# Fitting an antibody to a hydrophobic site on an EthD family reductase

A protein surface that mixes hydrocarbon with charge poses a problem of water. A binder gains by covering the nonpolar side chains, but any polar group it buries along the way needs a new partner. The site considered here, on an EthD family reductase from Actinomycetes, was of this kind. A helix, a loop and neighbouring strands presented leucines, prolines and a methionine alongside an arginine, a glutamate and exposed backbone groups.

Target sequence: MSKHVLLVFTDPQPGREEEFNAWYDEVHLPDVLGVPGYTAAQRFVARTGLHDEVPEHRYVAVYEIDEEDLPTALSNLREGLARAELSGAMAPALVTYGYTAVADRMTAAEARSVRERNR

The binder was an antibody Fv, examined as a ranked series of variants.

Starting sequences: VH: EVQLVQSGAEVKKPGASVKVSCKASGYLFLFFSIHWVRQAPGQGLEWIGGIFPGRDKTYYRRKFQGRVTMTADTSTSTVYMELSSLRSEDTAVYYCARNSYFLFGDDGLLGYWGQGTLVTVSS VL: DVQVTQSPSSLSASVGDRVTITCRSSQSLLGENGFTYLSWYLHKPGKAPQLLIYDASKLESGVPDRFSGSGSGTDFTLTISSLQPEDFATYYCLQSLQRRLTFGQGTKVEIK

Predicted structure:
């Protein structure tokens, strides 16, 4: 099994942000995590970046995936969400990206050990 | 339940225009695209174009560019395909179809179909 | 635009026969997301087309498992393992890699 992430960038409809977040947190995230290979998720809200740059989307959901390959994970998602309830509080112009891990996750403790060995 | 209900059969003369409707129900209209596909007598399926109402995008097969216009009415969840300068070879059954999946935009996977609309172009 | 070409244009078969239809694309249909943008449809006169296979090899819900798809890149095959009376129809491949979709010319499966 390999590790991947799916990044889903979304916006609420104007004036419906609370409804959007409630649906996403209470309905949508659990629905996705019921799909084979989707092991964890976390949502993030946009903040101003360096030099006050504003992201194009207000929210991103990061899904962790443990699956043979990304096409299998995406096919499972297509099948698992075929009848999923969507919210009209979400704007329809969402953006989705998939990435495959190039290495194991590194912790700060692990990084310290690596730096110490390189001395 | 996803449904696509099309307007009734049309008889037109060469040089006229036809506007076929496709009323969608059972899903969030703005999250999916509608494609138009036709079959002329004795011919195969032919893609005409598609419209993605929630992203204000339309795409037409090159041979129909300049003759076809696709529009959407969000308030009625209805897509229209207008074909102008009709010729006898435009006689066909016209289908609307919705793509299957929302997450990656329009995947071009035509999982849901209308019942078809016969357009007859005769002198 | 991407073109797809089917072979054969028609075939005659009996109930119980194994039927194989091919589709060749002018370029690879493998997307960067790992999906293969090749699907198969069944069409009978007087009825709307029906999706059978997506992602080159995935069976659509409700489609009998005697239907299968295979292939990668540019060369694809639809197989009906044991033809049934309801399977006499015209079959189409469709590329959806590009926004402008392209159907193959179709393969008519007729009763022998």

All structures and binding changes described here come from a model's prediction of each variant's interface, not from measurement. Binder residues carry the prefix H: for the heavy chain or L: for the light chain, and are numbered sequentially along each chain rather than by an antibody convention. Residues without a prefix belong to the target. Each design added a mutation to the best sequence so far, called the working design, and was compared with it.

## H:F32H

Predicted binding was essentially unchanged by H:F32H, in CDR-H1. Neither the phenylalanine nor the smaller, more polar histidine made a consistent contact with the target, which probably explains why the character of the ring mattered little. Elsewhere, H:Y101 lost its contact with L77 at no evident cost. The starting sequence remained the working design.

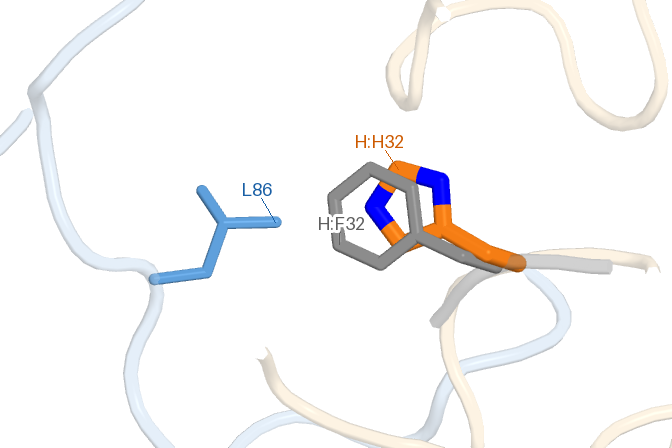
H:F32H is shown near target L86, with the old side chain in gray, the new one in orange and the target in blue. Dashes in these pictures mark polar contacts in a single prediction; the text follows the consensus of the predictions, so the two can differ.

## H:Y101Q

H:Y101Q, in CDR-H3, gave about as good a predicted binder as the working design. The tyrosine had rested against L77 and R78 on the target helix. Glutamine kept only the contact with R78, and nearby H:L103 lost touch with V8. Since a flexible amide could stand in for the phenol ring, the tyrosine appeared to bring little net advantage in this setting. The mutation was not kept.

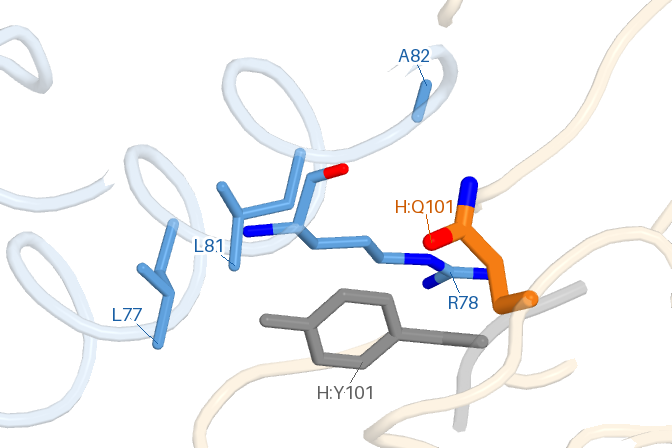
H:Y101Q is shown with target L77, R78, L81 and A82.

## H:F102W

The modelled interface improved with H:F102W, also in CDR-H3. Phenylalanine had lain among the leucines L81, L86 and L94. Tryptophan gave up L81 but held L86 and L94, and extended to the histidine H28 and the methionine M90.

An indole offers a broader face than a phenyl ring, and both imidazole rings and methionine sulfur pack well against aromatic surfaces. The likely explanation is that this largely hydrophobic patch had room that the smaller ring left unused. H:F102W entered the working design.

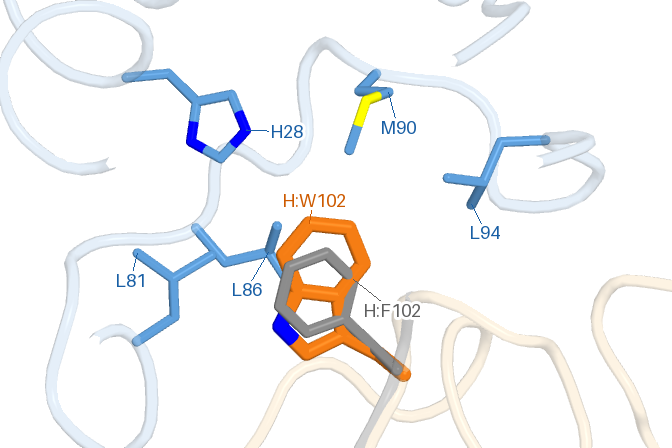
H:F102W is shown with target H28, L81, L86, M90 and L94.

## H:F31T

H:F31T was predicted to diminish binding severely. From CDR-H1, the phenylalanine had covered much of the target loop, touching L86, M90, A91, P92 and L94. With threonine in its place, the model could not settle on a reliable arrangement of the complex, so no new contacts could be assigned.

Threonine is short, branched and partly polar, and cannot span a comparable nonpolar surface. The result suggested that the ring anchored the antibody on this loop. The working design retained H:F31.

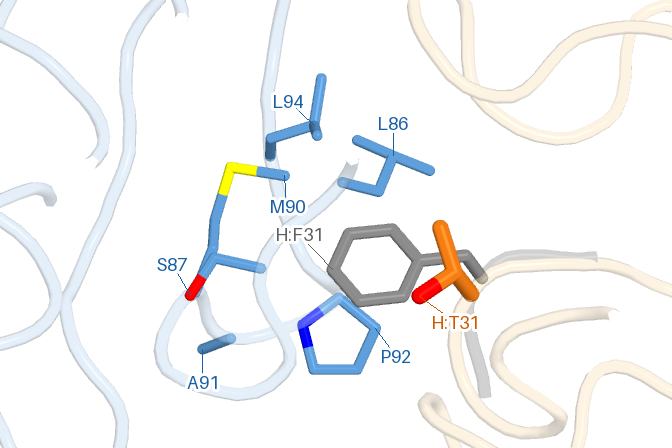
H:F31T is shown beside target loop residues L86, S87, M90, A91, P92 and L94.

## H:G54E

The design carrying H:G54E, in CDR-H2, was a poorer predicted binder. Glycine had only grazed P92, whereas glutamate pressed against it. Contacts also formed between H:F32 and L86, H:Y101 and A82, and H:F104 and L77. However, H:L30 parted from P92, H:F31 parted from L94, and H:R55 lost its hydrogen bond to the L94 backbone.

Proline offers a carboxylate no hydrogen-bond donor, and the added side chain plausibly shifted the antibody's seating on the loop. The new contacts apparently did not repay those lost, and the glycine stayed.

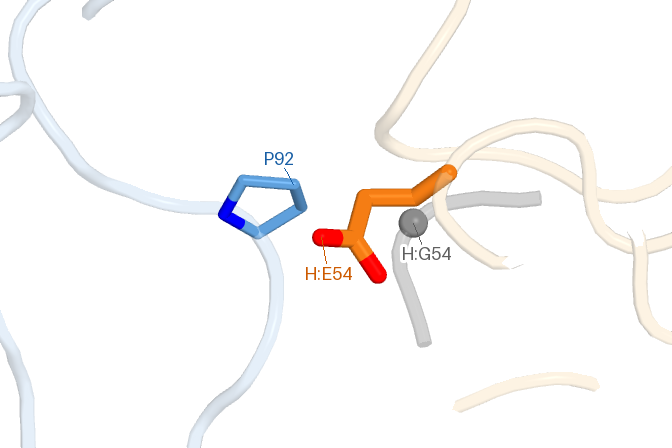
H:G54E is shown next to target P92.

## H:Y101F

Predicted binding was improved by H:Y101F. In the working design, which now contained H:W102, the tyrosine touched only R78. Phenylalanine kept that contact and also met L77 and L81. Around it, H:F104 exchanged a contact with T96 for one with L77, and H:L28 lost contact with G88.

The mutation removed only a hydroxyl group, which is costly to bury without a partner. Its removal may have let the ring settle more fully against the helix leucines and the hydrocarbon stem of the arginine. H:Y101F was carried forward with H:F102W.

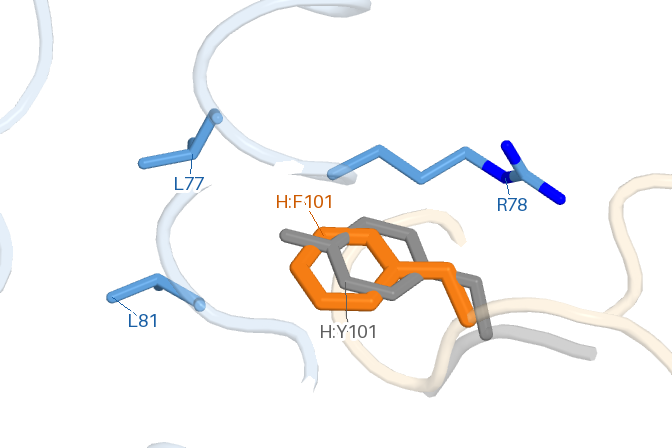
H:Y101F is shown against target helix residues L77, R78 and L81.

## L:L59N

L:L59N, in CDR-L2, left the modelled interface about as good as before. The leucine had made only a glancing contact with E79, and asparagine made no persistent contact with the target. An amide can donate a hydrogen bond to glutamate, but this position seemed too peripheral to support one. The working design was not altered.

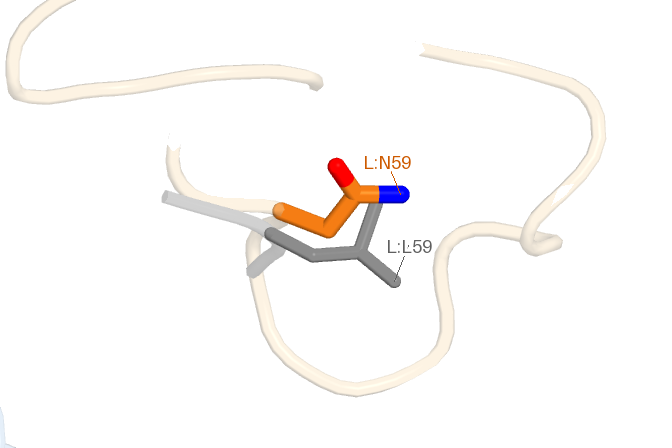
L:L59N is shown with no target residue near enough to be drawn.

## L:G34A

With L:G34A, in CDR-L1, the antibody was about equally likely to bind, by the model. The added methyl group turned a marginal approach to P71 into a packing contact, while H:F104 traded L77 for T96. Alanine against proline is a reasonable nonpolar pairing, but the surface covered was presumably too small to matter. The mutation was set aside.

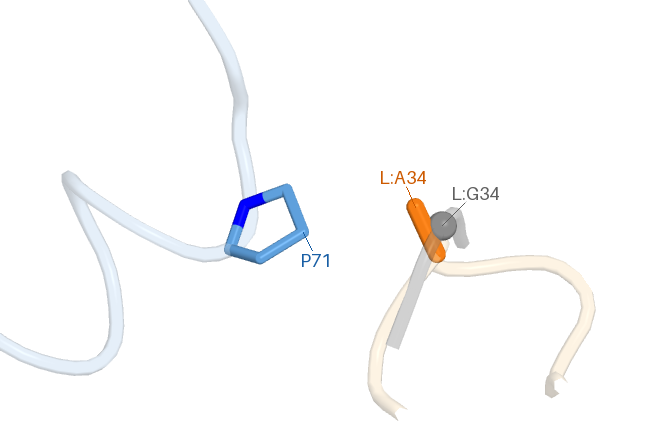
L:G34A is shown beside target P71.

## H:L28Q

Predicted binding held steady after H:L28Q, in CDR-H1. Leucine had lain against L86 and S87. Glutamine lost S87 but stayed against L86 and formed a hydrogen bond to its backbone, and H:F104 regained contact with T96.

A hydrogen bond across an interface usually replaces bonds that both groups made with water, so its net value can be small. Here it may simply have balanced the lost packing. The working design kept its leucine.

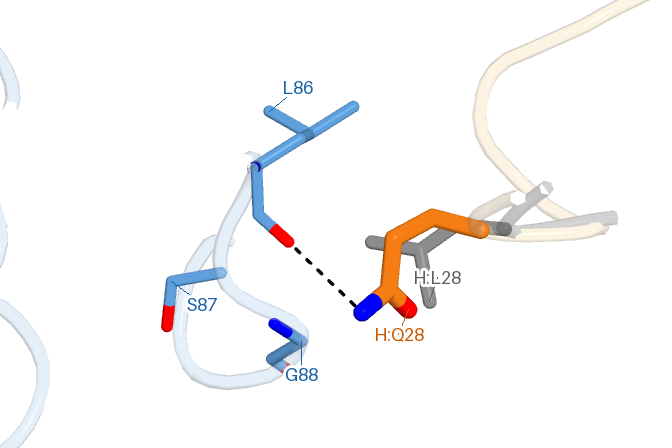
H:L28Q is shown with target L86, S87 and G88.

## L:F35V

L:F35V, in CDR-L1, was predicted to boost binding. The phenylalanine had leaned on R78 in the starting complex, but in the working design it merely brushed P71. Valine, although smaller, made a definite contact with that proline.

A compact, branched side chain may have fitted this end of the helix more easily than a large ring with little to cover. The change in contacts was modest, however, and offered only a partial explanation. L:F35V joined H:Y101F/H:F102W in the working design.

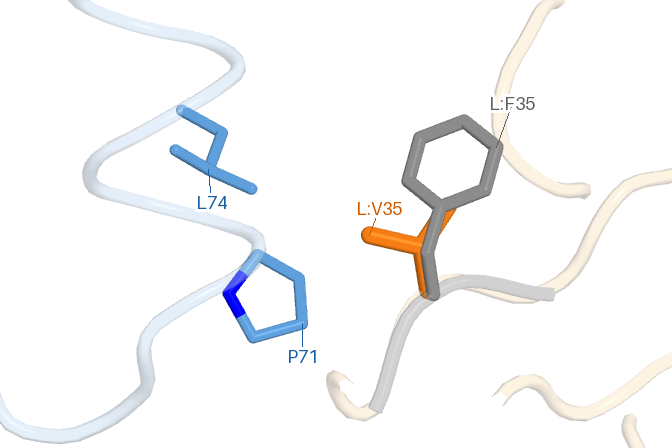
L:F35V is shown with target P71 and L74.

## H:F31L

The modelled interface deteriorated with H:F31L. Leucine preserved the phenylalanine's contacts with M90 and P92 but lost those with L86, A91 and L94. A new contact between H:L28 and G88 did not compensate.

Leucine supported a defined complex where threonine had not, yet it still fell short of phenylalanine. Together these results suggested that the position needed both nonpolar character and the breadth of a flat ring to bridge the loop. H:F31 was again retained.

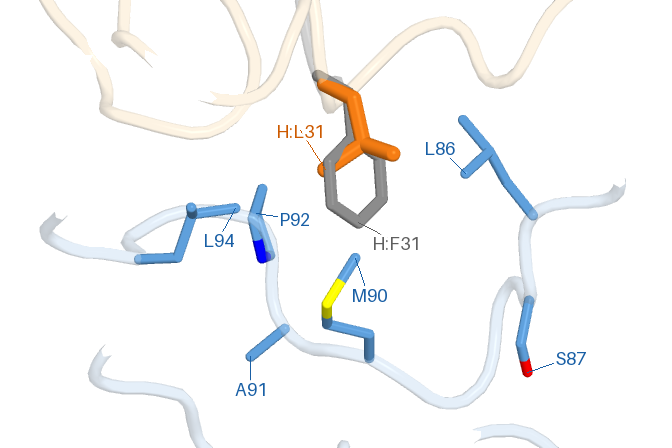
H:F31L is shown beside target loop residues L86, S87, M90, A91, P92 and L94.

## H:L103F

H:L103F, in CDR-H3, made no appreciable difference to predicted binding. Leucine had touched V8 and L77 while its backbone formed a hydrogen bond with T96. Phenylalanine preserved all of this and added packing against L6, L81 and T96.

The site evidently had room for either side chain, but the contacts did not explain why the extra packing brought no benefit. The mutation was not adopted.

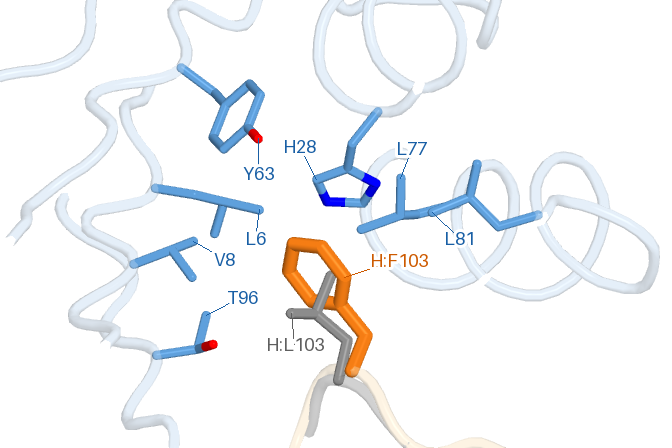
H:L103F is shown among target L6, V8, H28, Y63, L77, L81 and T96.

## H:F101L

Predicted binding was reduced by H:F101L. Leucine stayed in contact with R78 and L81 but did not reach L77 as the ring had done. That loss was probably not the whole cause, since this position had lost L77 without penalty in the starting background.

One reading consistent with all the variants is that the position favored a broad and wholly nonpolar side chain. Leucine lacked the breadth, tyrosine carried a polar tip, and glutamine was both slender and polar. H:F101 remained in the working design.

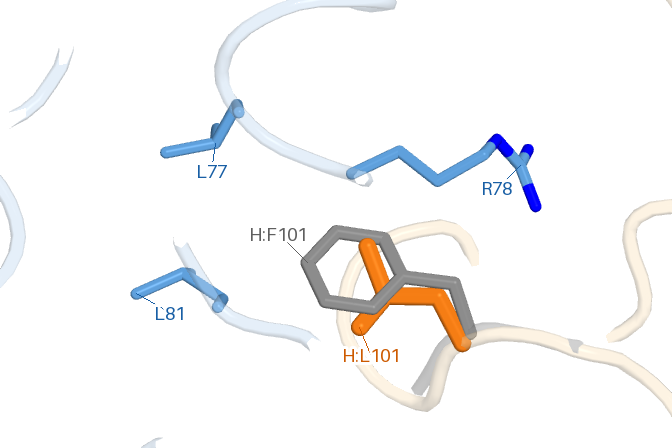
H:F101L is shown against target helix residues L77, R78 and L81.

## H:F104Y

The design with H:F104Y, in CDR-H3, was neither a clearly better nor a clearly poorer predicted binder. Phenylalanine had contacted L74, L77 and T96. Tyrosine kept only L74 and added a hydrogen bond to its backbone. As with H:L28Q, a polar bond was gained while packing was lost, and the effects may have roughly cancelled. The phenylalanine was kept.

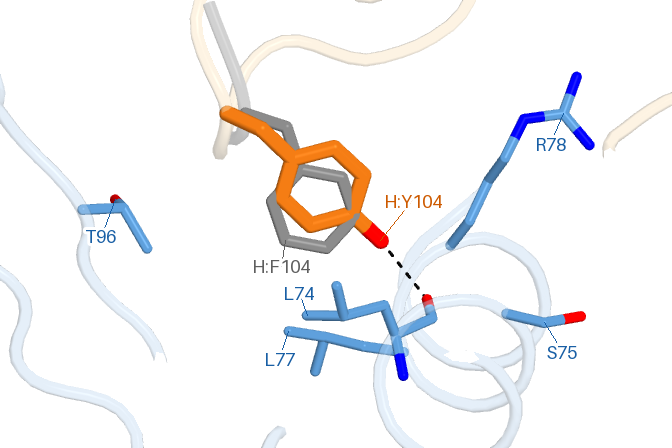
H:F104Y is shown with target L74, S75, L77, R78 and T96.

## L:K58Q

L:K58Q, in CDR-L2, left predicted binding much as it was. Lysine had rested against S75, which glutamine scarcely reached. The lysine had formed no salt bridge with the target, so neither its charge nor this small contact seemed to contribute much. The mutation was not carried forward.

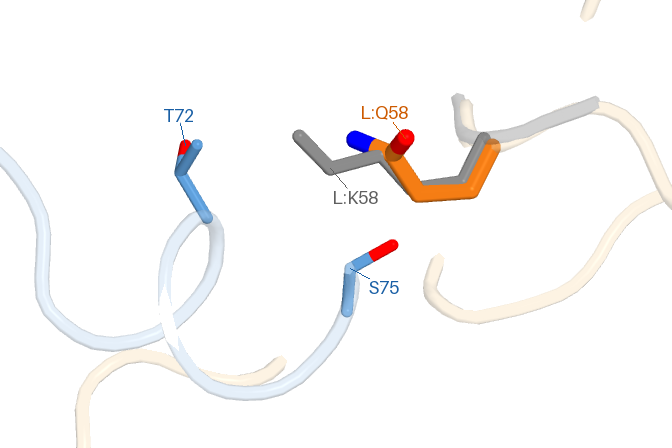
L:K58Q is shown near target T72 and S75.

## The combination H:Y101F/H:F102W/L:F35V

The best design of the series carried H:Y101F/H:F102W/L:F35V. It was a far better predicted binder than the starting antibody, and its interface was modelled with confidence.

Final sequences: VH: EVQLVQSGAEVKKPGASVKVSCKASGYLFLFFSIHWVRQAPGQGLEWIGGIFPGRDKTYYRRKFQGRVTMTADTSTSTVYMELSSLRSEDTAVYYCARNSFWLFGDDGLLGYWGQGTLVTVSS VL: DVQVTQSPSSLSASVGDRVTITCRSSQSLLGENGVTYLSWYLHKPGKAPQLLIYDASKLESGVPDRFSGSGSGTDFTLTISSLQPEDFATYYCLQSLQRRLTFGQGTKVEIK

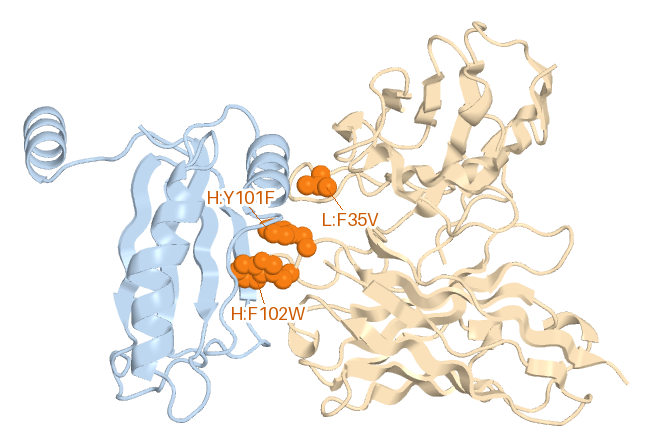
The final complex is shown with the target in pale blue, the binder in pale orange and the side chains of H:Y101F/H:F102W/L:F35V as orange spheres.

## What the target asked of a binder

The predictions favored an aromatic core supplied by the heavy chain. On the target loop from L86 to L94, they preferred H:F31 to leucine and strongly to threonine. Against H28, L86, M90 and L94, they preferred the larger ring of H:W102 to phenylalanine. On the helix at L77, R78 and L81, they favored H:F101, a ring without a hydroxyl. H:L103 and H:F104 completed the core more permissively, accepting phenylalanine and tyrosine respectively, while near P71 the compact L:V35 did better than a ring.

Polar contacts bordered this core in the final model. R78 formed a hydrogen bond with H:S100 and a salt bridge with L:E60, in place of its starting salt bridge with H:D107. L:Y54 made hydrogen bonds to S75 and E79, and H:R55 made one to the L94 backbone. These binder residues were not varied, so their individual worth remained unknown.

The predictions weighed against shrinking the rings of H:F31 and H:F101, and against replacing H:G54 with glutamate beside P92. Backbone hydrogen bonds gained at the expense of packing brought no advantage, nor did the peripheral mutations of L:G34, L:K58 and L:L59. What the model favored was nonpolar side chains sized to their own patches of the target, with the hold on the loop left intact.